The target is a stress-response A/B barrel domain-containing protein from Omphalotaceae, a family of fungi. Target: MITHIVFVKFTPGSTEEQKKKWRIEIAALKDKIPTIKNLIVGDKVGVPRGPVLDGGWEDAALVMFDTEEEYRAYVTTDAHAAYKAATAGIVGDKLIYNIQS
The binder is a nanobody, numbered straight along the chain shown. Starting template: QVQLQESGGGVVGPGGSLRLACAFSGRTGDIEVVAWFRQTPGEERDFVAAIVLRSGSTSYGDFVEGRFTITRDNAKNTVNLQMNFLKPEDTADYYCAALADDPYYDELVYWGQGTQVTVSS

Folding the sequences together gives this model.
Amino acid sequence: MITHIVFVKFTPGSTEEQKKKWRIEIAALKDKIPTIKNLIVGDKVGVPRGPVLDGGWEDAALVMFDTEEEYRAYVTTDAHAAYKAATAGIVGDKLIYNIQS
Amino acid sequence: QVQLQESGGGVVGPGGSLRLACAFSGRTGDIEVVAWFRQTPGEERDFVAAIVLRSGSTSYGDFVEGRFTITRDNAKNTVNLQMNFLKPEDTADYYCAALADDPYYDELVYWGQGTQVTVSS
Repeated sequence: MITHIVFVKFTPGSTEEQKKKWRIEIAALKDKIPTIKNLIVGDKVGVPRGPVLDGGWEDAALVMFDTEEEYRAYVTTDAHAAYKAATAGIVGDKLIYNIQS
Repeated sequence: QVQLQESGGGVVGPGGSLRLACAFSGRTGDIEVVAWFRQTPGEERDFVAAIVLRSGSTSYGDFVEGRFTITRDNAKNTVNLQMNFLKPEDTADYYCAALADDPYYDELVYWGQGTQVTVSS
């Protein structure tokens, strides 16, 4: 199983509605790309635990595939490209980390 | 290696129109999305529009309000931004950017040098 992990930092000045749009757009890929086995997306839990250990990252998504080949196919789909175009103004920075289990 | 060059900027009166072009060259087969951004001095870049080169799917910034249209020209390796009903607040440097199609480096971005649009009030 491949878990594709994405953290985002939103473009400075983004509204809560724009941040919610990112979550909506990435969540919609589940229904558009049949090779996605599971998709989890959420906003950061606000926990006052002293120094920030999250590197300033905000929302995150986990997108799960059975194989690396399915992940590579996902990245090249028209649905994935449309998601990137729809969120280009909202996402300021990304951290991408893929794991195998 | 992708090079981007903007053209078509200039000075117009309120309510006027301009057509910007973004010409790209080099390894253009790797380009997935072309976008336009704008910036005024001392401010962050604002998203204007994006187009998926393969499908033609588009996205626009909220302030566009139907006034701008992004299009692609496959024969010329260009993306155009038709700007109608221009307002003084549209005055900015306009930049095109290209996002590459790379499964391992999803954030490969190439930027043009910018073209100035001035809408006199």

Every structure and every ranking here is computed, and no experiment stands behind any of it.

The site lies mainly on a target helix rich in alanine, with Lys84 and Asp78 supplying charge, Arg72 nearby, and Lys94 and Ile96 on a neighboring strand. In the starting model, the binder's Val33, Ala50 and Val52 pack on target Ala85, Ala85 and Ala81 respectively. Binder Glu32 forms a salt bridge with target Lys84, and Glu107 forms one with target Lys94. Pro103 packs on target Val75, while Tyr104 hydrogen-bonds to target Arg72. From the framework, Phe47 packs on target Ala88 and Gly89, and Glu44 on target Pro12.

The first round makes E32N/V52I, and the pair ranks worse, so the template stands. Glu32 had its salt bridge with target Lys84 and Val52 its packing on target Ala81. The variant's placement is too uncertain to show what replaces them. Asn is neutral, so the loss of charge pairing with Lys84 is a likely contributor.

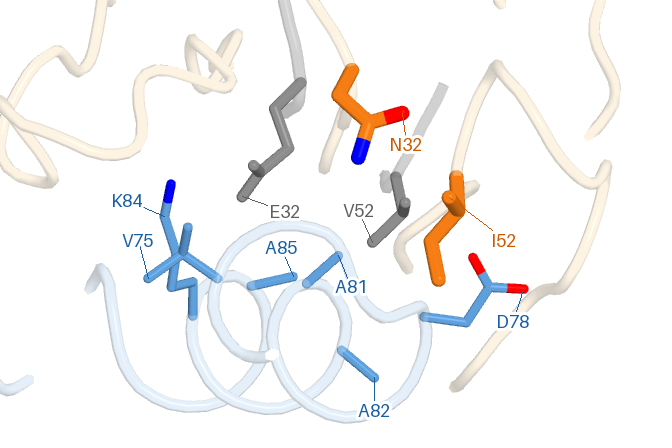
E32N and V52I near target Ala81, Lys84 and Ala85, with old side chains gray, new ones orange and the target's residues blue. The close-ups each come from a single predicted structure, whose polar contacts are dashed; the description keeps to bonds found in a majority of the models.

The next round tests V52W/S59W, which ranks far worse; the template is kept. Val52 is a compact side chain on target Ala81, and Ser59 only grazes target Ala85 and Ala86. Two bulky indoles probably crowd this closely packed surface, though the model gives no dependable pose to confirm it.

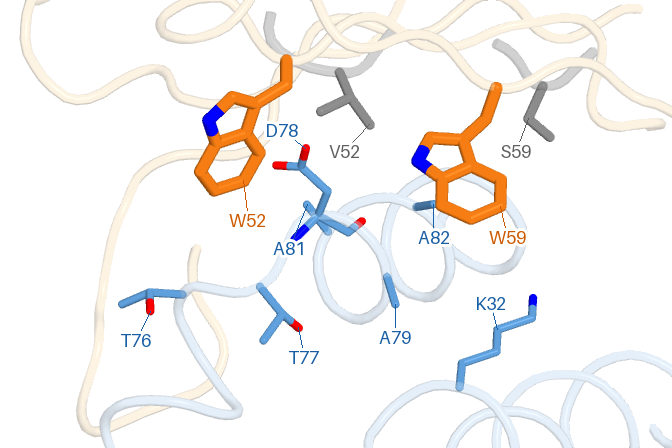
V52W and S59W shown with target Asp78, Ala81 and Ala82.

E32Y/S59D/D101N/E107A follows, and predicted affinity is much lower. The template does not change. Two salt bridges are at stake, Glu32 to target Lys84 and Glu107 to target Lys94; Ser59 and Asp101 make only slight contacts, the latter with target Val75. Both glutamates become uncharged residues, which plausibly weakens the match to a lysine-bearing surface. The four effects cannot be separated.

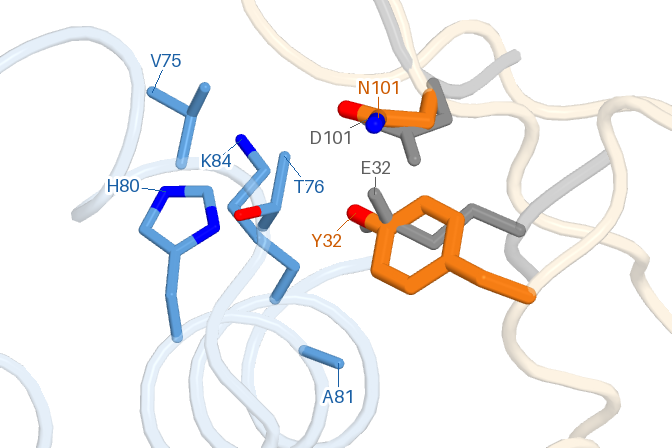
E32Y and D101N alongside target Val75, His80, Ala81 and Lys84.

With A50M/S59Y, the variant ranks far worse and is dropped. Ala50 packs on target Ala85, small against small, with Ser59 at the edge of the same patch. Both replacements are much larger, so crowding is a reasonable inference, but the new contacts cannot be read with confidence.

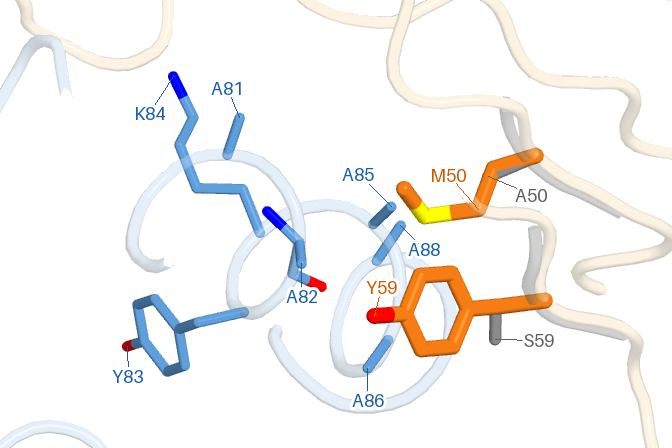
A50M and S59Y near target Ala85 and Ala86, with the variant laid onto the earlier design's pose.

S59T/Y104I leaves the ranking essentially level, and the earlier template is retained. Thr59 now packs on target Ala86, where Ser59 had only a light touch. Ile104 has no lasting contact, so the hydrogen bond from Tyr104 to target Arg72 is gone. A small gain may offset a small loss, but the pair does not settle that.

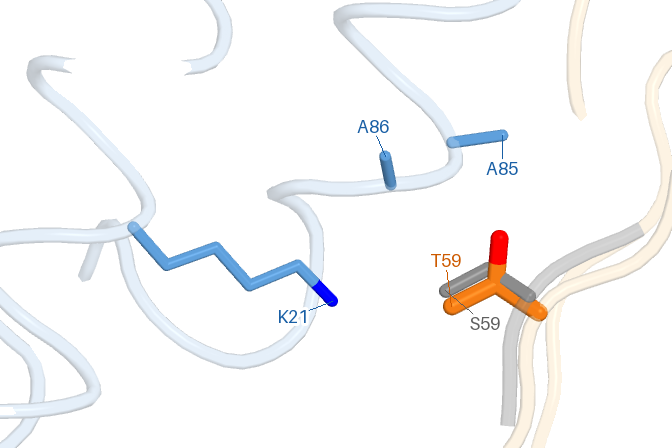
S59T beside target Lys21, Ala85 and Ala86.

The V33G/P103G round is predicted to diminish binding sharply, and neither replacement is carried forward. Val33 had packed on target Ala85 and Pro103 on target Val75. Glycine has no side chain to offer either residue, and it also loosens the loop, which may be why no reliable pose emerges.

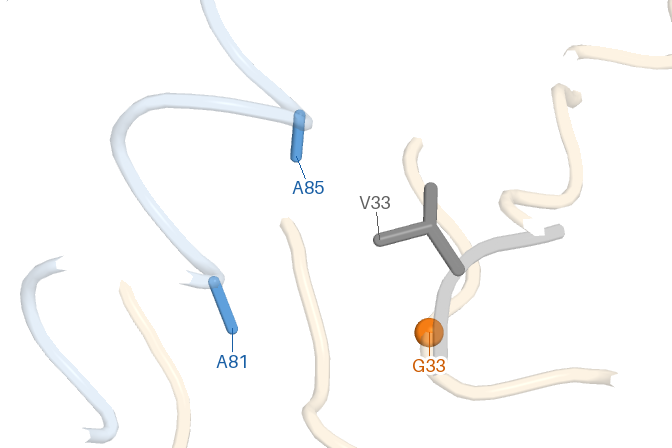
V33G near target Ala81 and Ala85.

D30S/V33I ranks better, and both replacements enter the template. Residue 30 has no steady contact before or after. Ile33 keeps the packing on target Ala85 and adds target Lys84, probably because its longer aliphatic chain covers more surface. That makes V33I the likelier source of the gain, though the two were not tested apart.

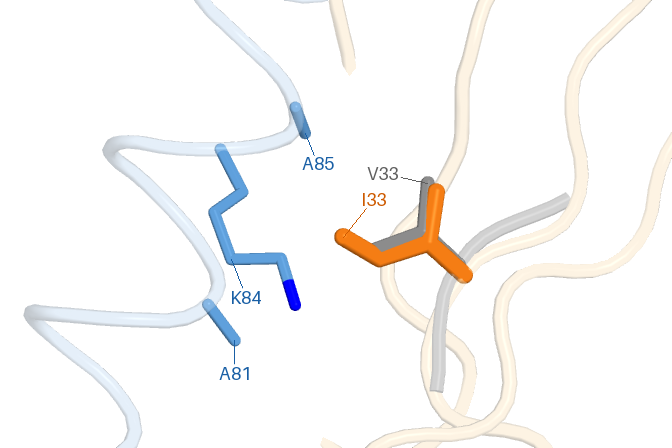
V33I with target Ala81, Lys84 and Ala85.

On this new template, R54S/L99F/D101E/Y104K ranks far worse and is set aside. Arg54 had a salt bridge with target Asp78 and a hydrogen bond to the backbone of target Thr76; Ser54 keeps only a hydrogen bond to Asp78. Glu101 preserves Asp101's salt bridge with target Lys84. Phe99 and Lys104 lose the faint contacts that Leu99 and Tyr104 made with target Lys84 and Arg72. Losing Arg54's positive charge opposite Asp78 is a plausible part of the drop.

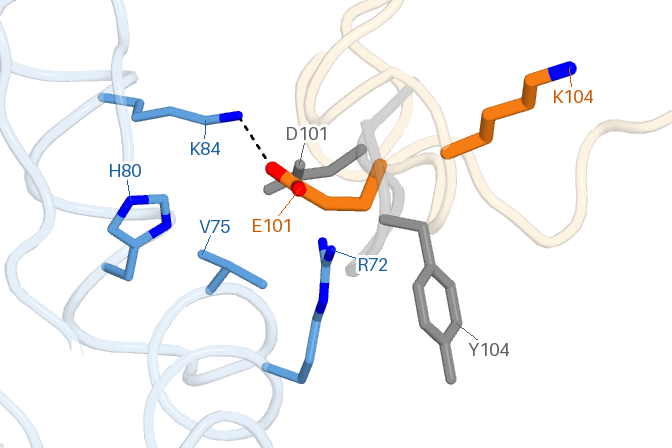
D101E and Y104K around target Arg72, Val75, His80 and Lys84.

V52W/E107D comes next and also ranks far worse, leaving the template alone. Val52 packs on target Ala81, and Glu107 now bridges both target Lys84 and Lys94. Asp keeps the charge but is shorter, so it may not reach both lysines; Trp52 is again a very large group over a small alanine. Without a trustworthy pose, the blame cannot be divided.

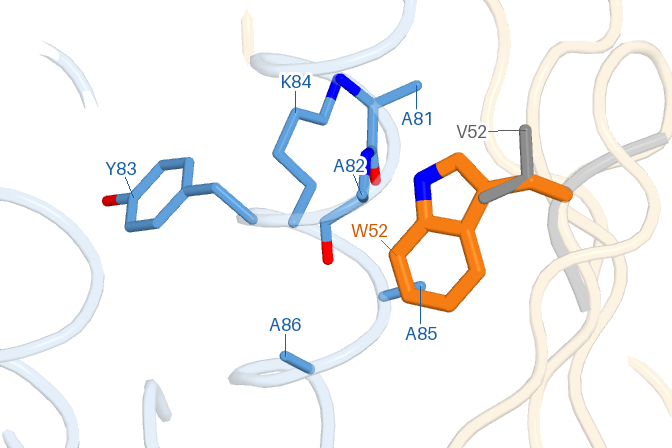
V52W near target Ala81, Ala82 and Ala85, with the variant laid onto the earlier design's pose.

In A50G/V52A/S59F/P103G, predicted affinity is far lower, and the template stays put. The binder shifts on the target. Phe59 gains packing on target Ala81 and Ala82 but gives up Ser59's hydrogen bond to the backbone of target Ala85. Gly50, Ala52 and Gly103 lose their predecessors' packing on target Ala85, Ala81 and Arg72, and the unchanged Ile33 comes off Ala85. Phe37 gains target Ala88, Phe47 moves from Ala88 to Ala85, and Glu44 from Pro12 to Gln18. Trimming three contact residues probably leaves too little to hold the original pose.

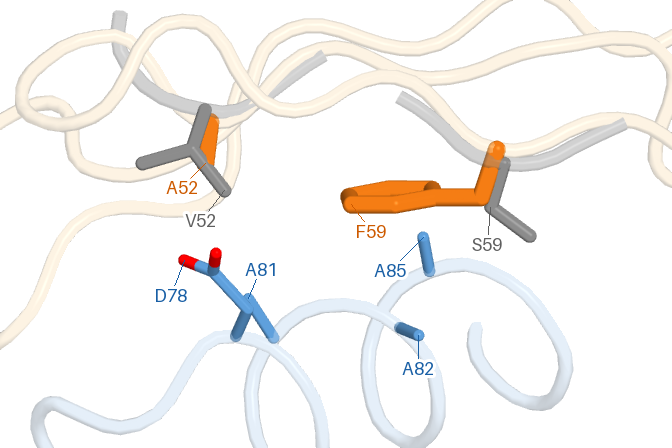
V52A and S59F over target Ala81, Ala82 and Ala85, with the old binder laid onto the new pose.

The round with E32L/I33V/S59W/E107H is predicted to cut binding heavily, so the template holds. Before it, Glu32 packs on target Ala81 and pairs with Lys84, Ile33 packs on Lys84 and Ala85, Ser59 hydrogen-bonds to the backbone of Ala85, and Glu107 bridges Lys84 and Lys94. The set removes two acidic groups facing lysines, a likely cost, but the pose is too unsure to trace each effect.

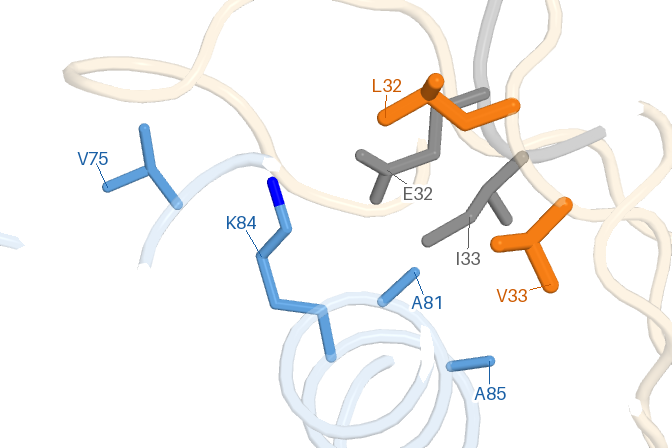
E32L and I33V beside target Ala81, Lys84 and Ala85.

Y104E/E107W ranks far worse, and the template is unchanged. Tyr104 makes only a glancing contact with target Arg72, whereas Glu107 holds salt bridges to target Lys84 and Lys94. Trp cannot supply that charge. Glu104 could in principle suit Arg72, but no dependable contact appears, and the round does not show which replacement does the harm.

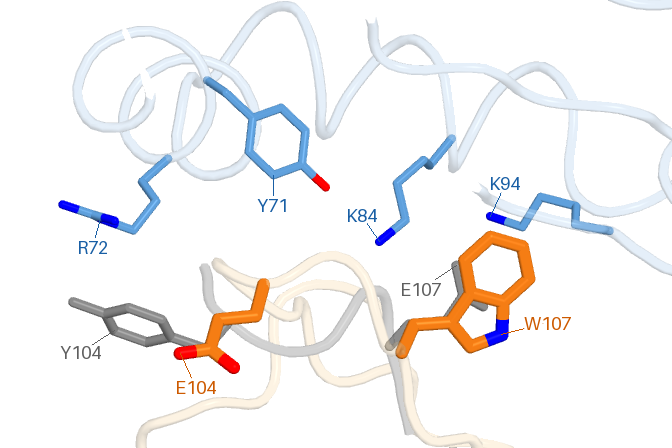
Y104E and E107W near target Arg72, Lys84 and Lys94, with the variant laid onto the earlier design's pose.

I33T/P103N/Y104L/D106E likewise falls far below the template, which remains in place. Ile33 packs on target Lys84 and Ala85, Pro103 on Arg72, and Asp106 on Ile96; Tyr104 contributes little. Thr33 is smaller and more polar than Ile, so weaker greasy packing is a fair inference. The other replacements may matter as much.

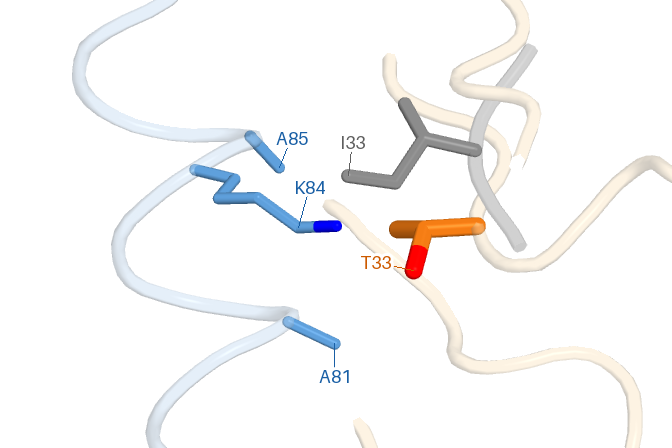
I33T with target Ala81, Lys84 and Ala85.

V52F/P103I ranks far worse and goes no further. Val52 had fitted against target Ala81 and Pro103 against target Arg72. Phe is much bulkier than Val and may not fit so near the helix. Ile103 stays hydrophobic but lacks proline's rigidity; its share in the result is unknown.

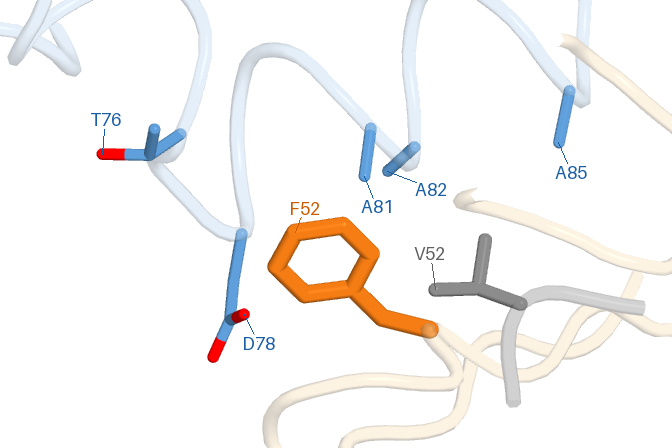
V52F near target Asp78, Ala81 and Ala85.

E32S/V34M/D101P/E107W is predicted to boost binding, and all four replacements join the template. Three acidic residues go, and with them the salt bridges to target Lys84 and Lys94. In return, Trp107 packs on target His80, Ala81 and Lys84, and Pro101 on Val75 and Thr76. Ser32 only skims Ala81, and residue 34 has no steady contact in either version. Elsewhere, Leu99 packs on Lys84, Arg54 on Asp78, and Asp62 hydrogen-bonds to Gln18, while Glu44 leaves Pro12. Trp107's broad surface may repay the lost charge pairs, but no single replacement can claim the gain.

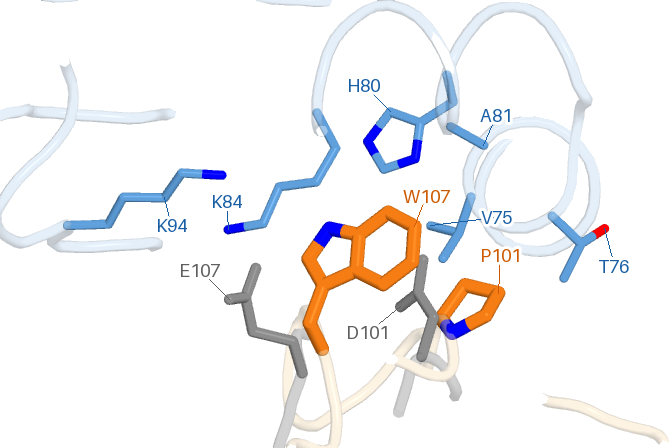
D101P and E107W around target Val75, Thr76, His80, Ala81 and Lys84.

Against that template, S32Y/L99I ranks far worse and is not kept. Ser32 lies lightly by target Ala81, and Leu99 packs on target Lys84. Tyr32 adds a great deal of bulk, which may disturb its surroundings, while Ile99 is only a change of shape. The uncertain pose leaves the cause open.

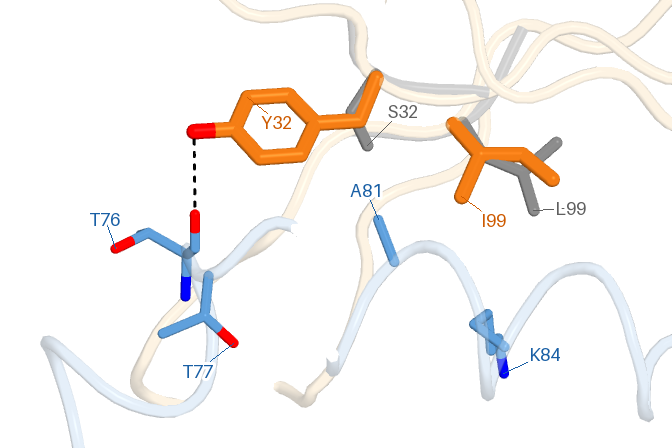
S32Y and L99I beside target Ala81 and Lys84.

For S32P/L99Y/P101S/D102L, predicted affinity is much lower, and the template is retained. Tyr99 trades packing on target Lys84 for a slight touch on Ala88. Ser101 keeps only a trace of Pro101's contact with Val75 and loses Thr76. Pro32 and Leu102 have no steady contact, and the unchanged Pro103 comes away from Arg72. Small, polar Ser101 probably offers less packing than proline, one of several losses here.

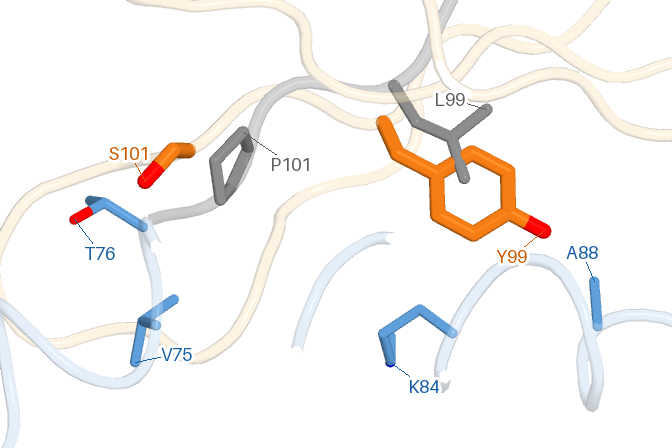
L99Y and P101S near target Val75, Thr76, Lys84 and Ala88.

P101L/D106W ranks far worse, so the template again stays. Leu101 holds on to target Val75 but not Thr76. Trp106 still packs on target Ile96 but loses Asp106's salt bridge with Lys94, as expected for a side chain without charge. Pro103 also loses its backbone hydrogen bond to Tyr71 and its packing on Arg72.

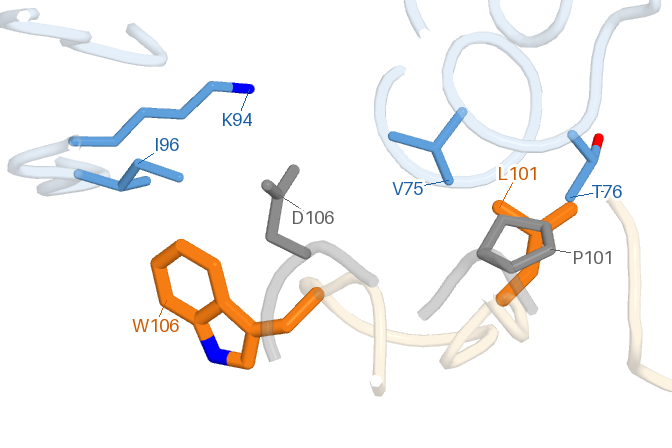
P101L and D106W with target Val75, Thr76, Lys94 and Ile96.

The best design is therefore the template from the E32S/V34M/D101P/E107W round, which also carries D30S/V33I. It ranks far better than the start, with moderate confidence in its modelled interface. Final design: QVQLQESGGGVVGPGGSLRLACAFSGRTGSISIMAWFRQTPGEERDFVAAIVLRSGSTSYGDFVEGRFTITRDNAKNTVNLQMNFLKPEDTADYYCAALAPDPYYDWLVYWGQGTQVTVSS

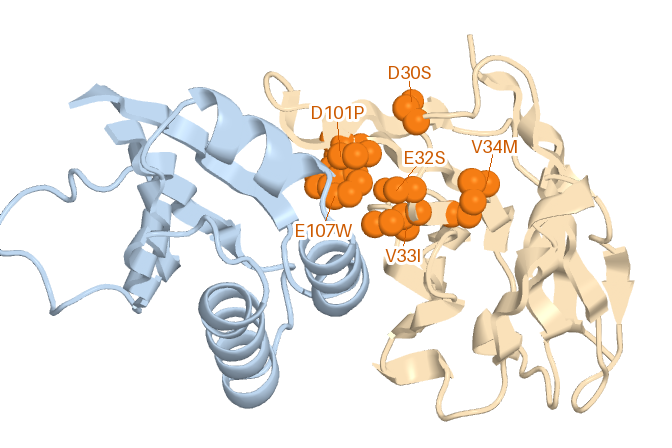
The whole final complex, target pale blue and binder pale orange, with side chains that differ from the start as orange spheres.

The predictions favor a binder that lays compact, greasy side chains on the alanine-rich helix and keeps charge where it has a partner. At 33, Ile looks best; Gly, Thr and a return to Val all sat in losing sets. At 50 and 52, the modelled fit favors Ala and Val: larger and smaller replacements both came in sets that ranked lower. Ser59 suits the backbone of target Ala85, Thr is roughly neutral in its one pairing, and Asp or aromatic groups appear only in losing sets.

Pro103 is worth keeping, since Gly, Asn and Ile all came with large losses. Pro101 and Leu99 pack well in the final model, and Arg54 and Asp106 answer target Asp78 and Lys94 with opposite charge. Trp107 covers target His80, Ala81 and Lys84, but it lost alongside Y104E and won only with E32S, V34M and D101P, so its value may depend on its neighbors. Position 104 offers little contact to build on. What to avoid is bulk at 50 or 52, glycine at 33 or 103, and giving up a salt bridge without new packing in return. Most of these replacements were tested in groups, so single changes would be the clearest way to check each lesson.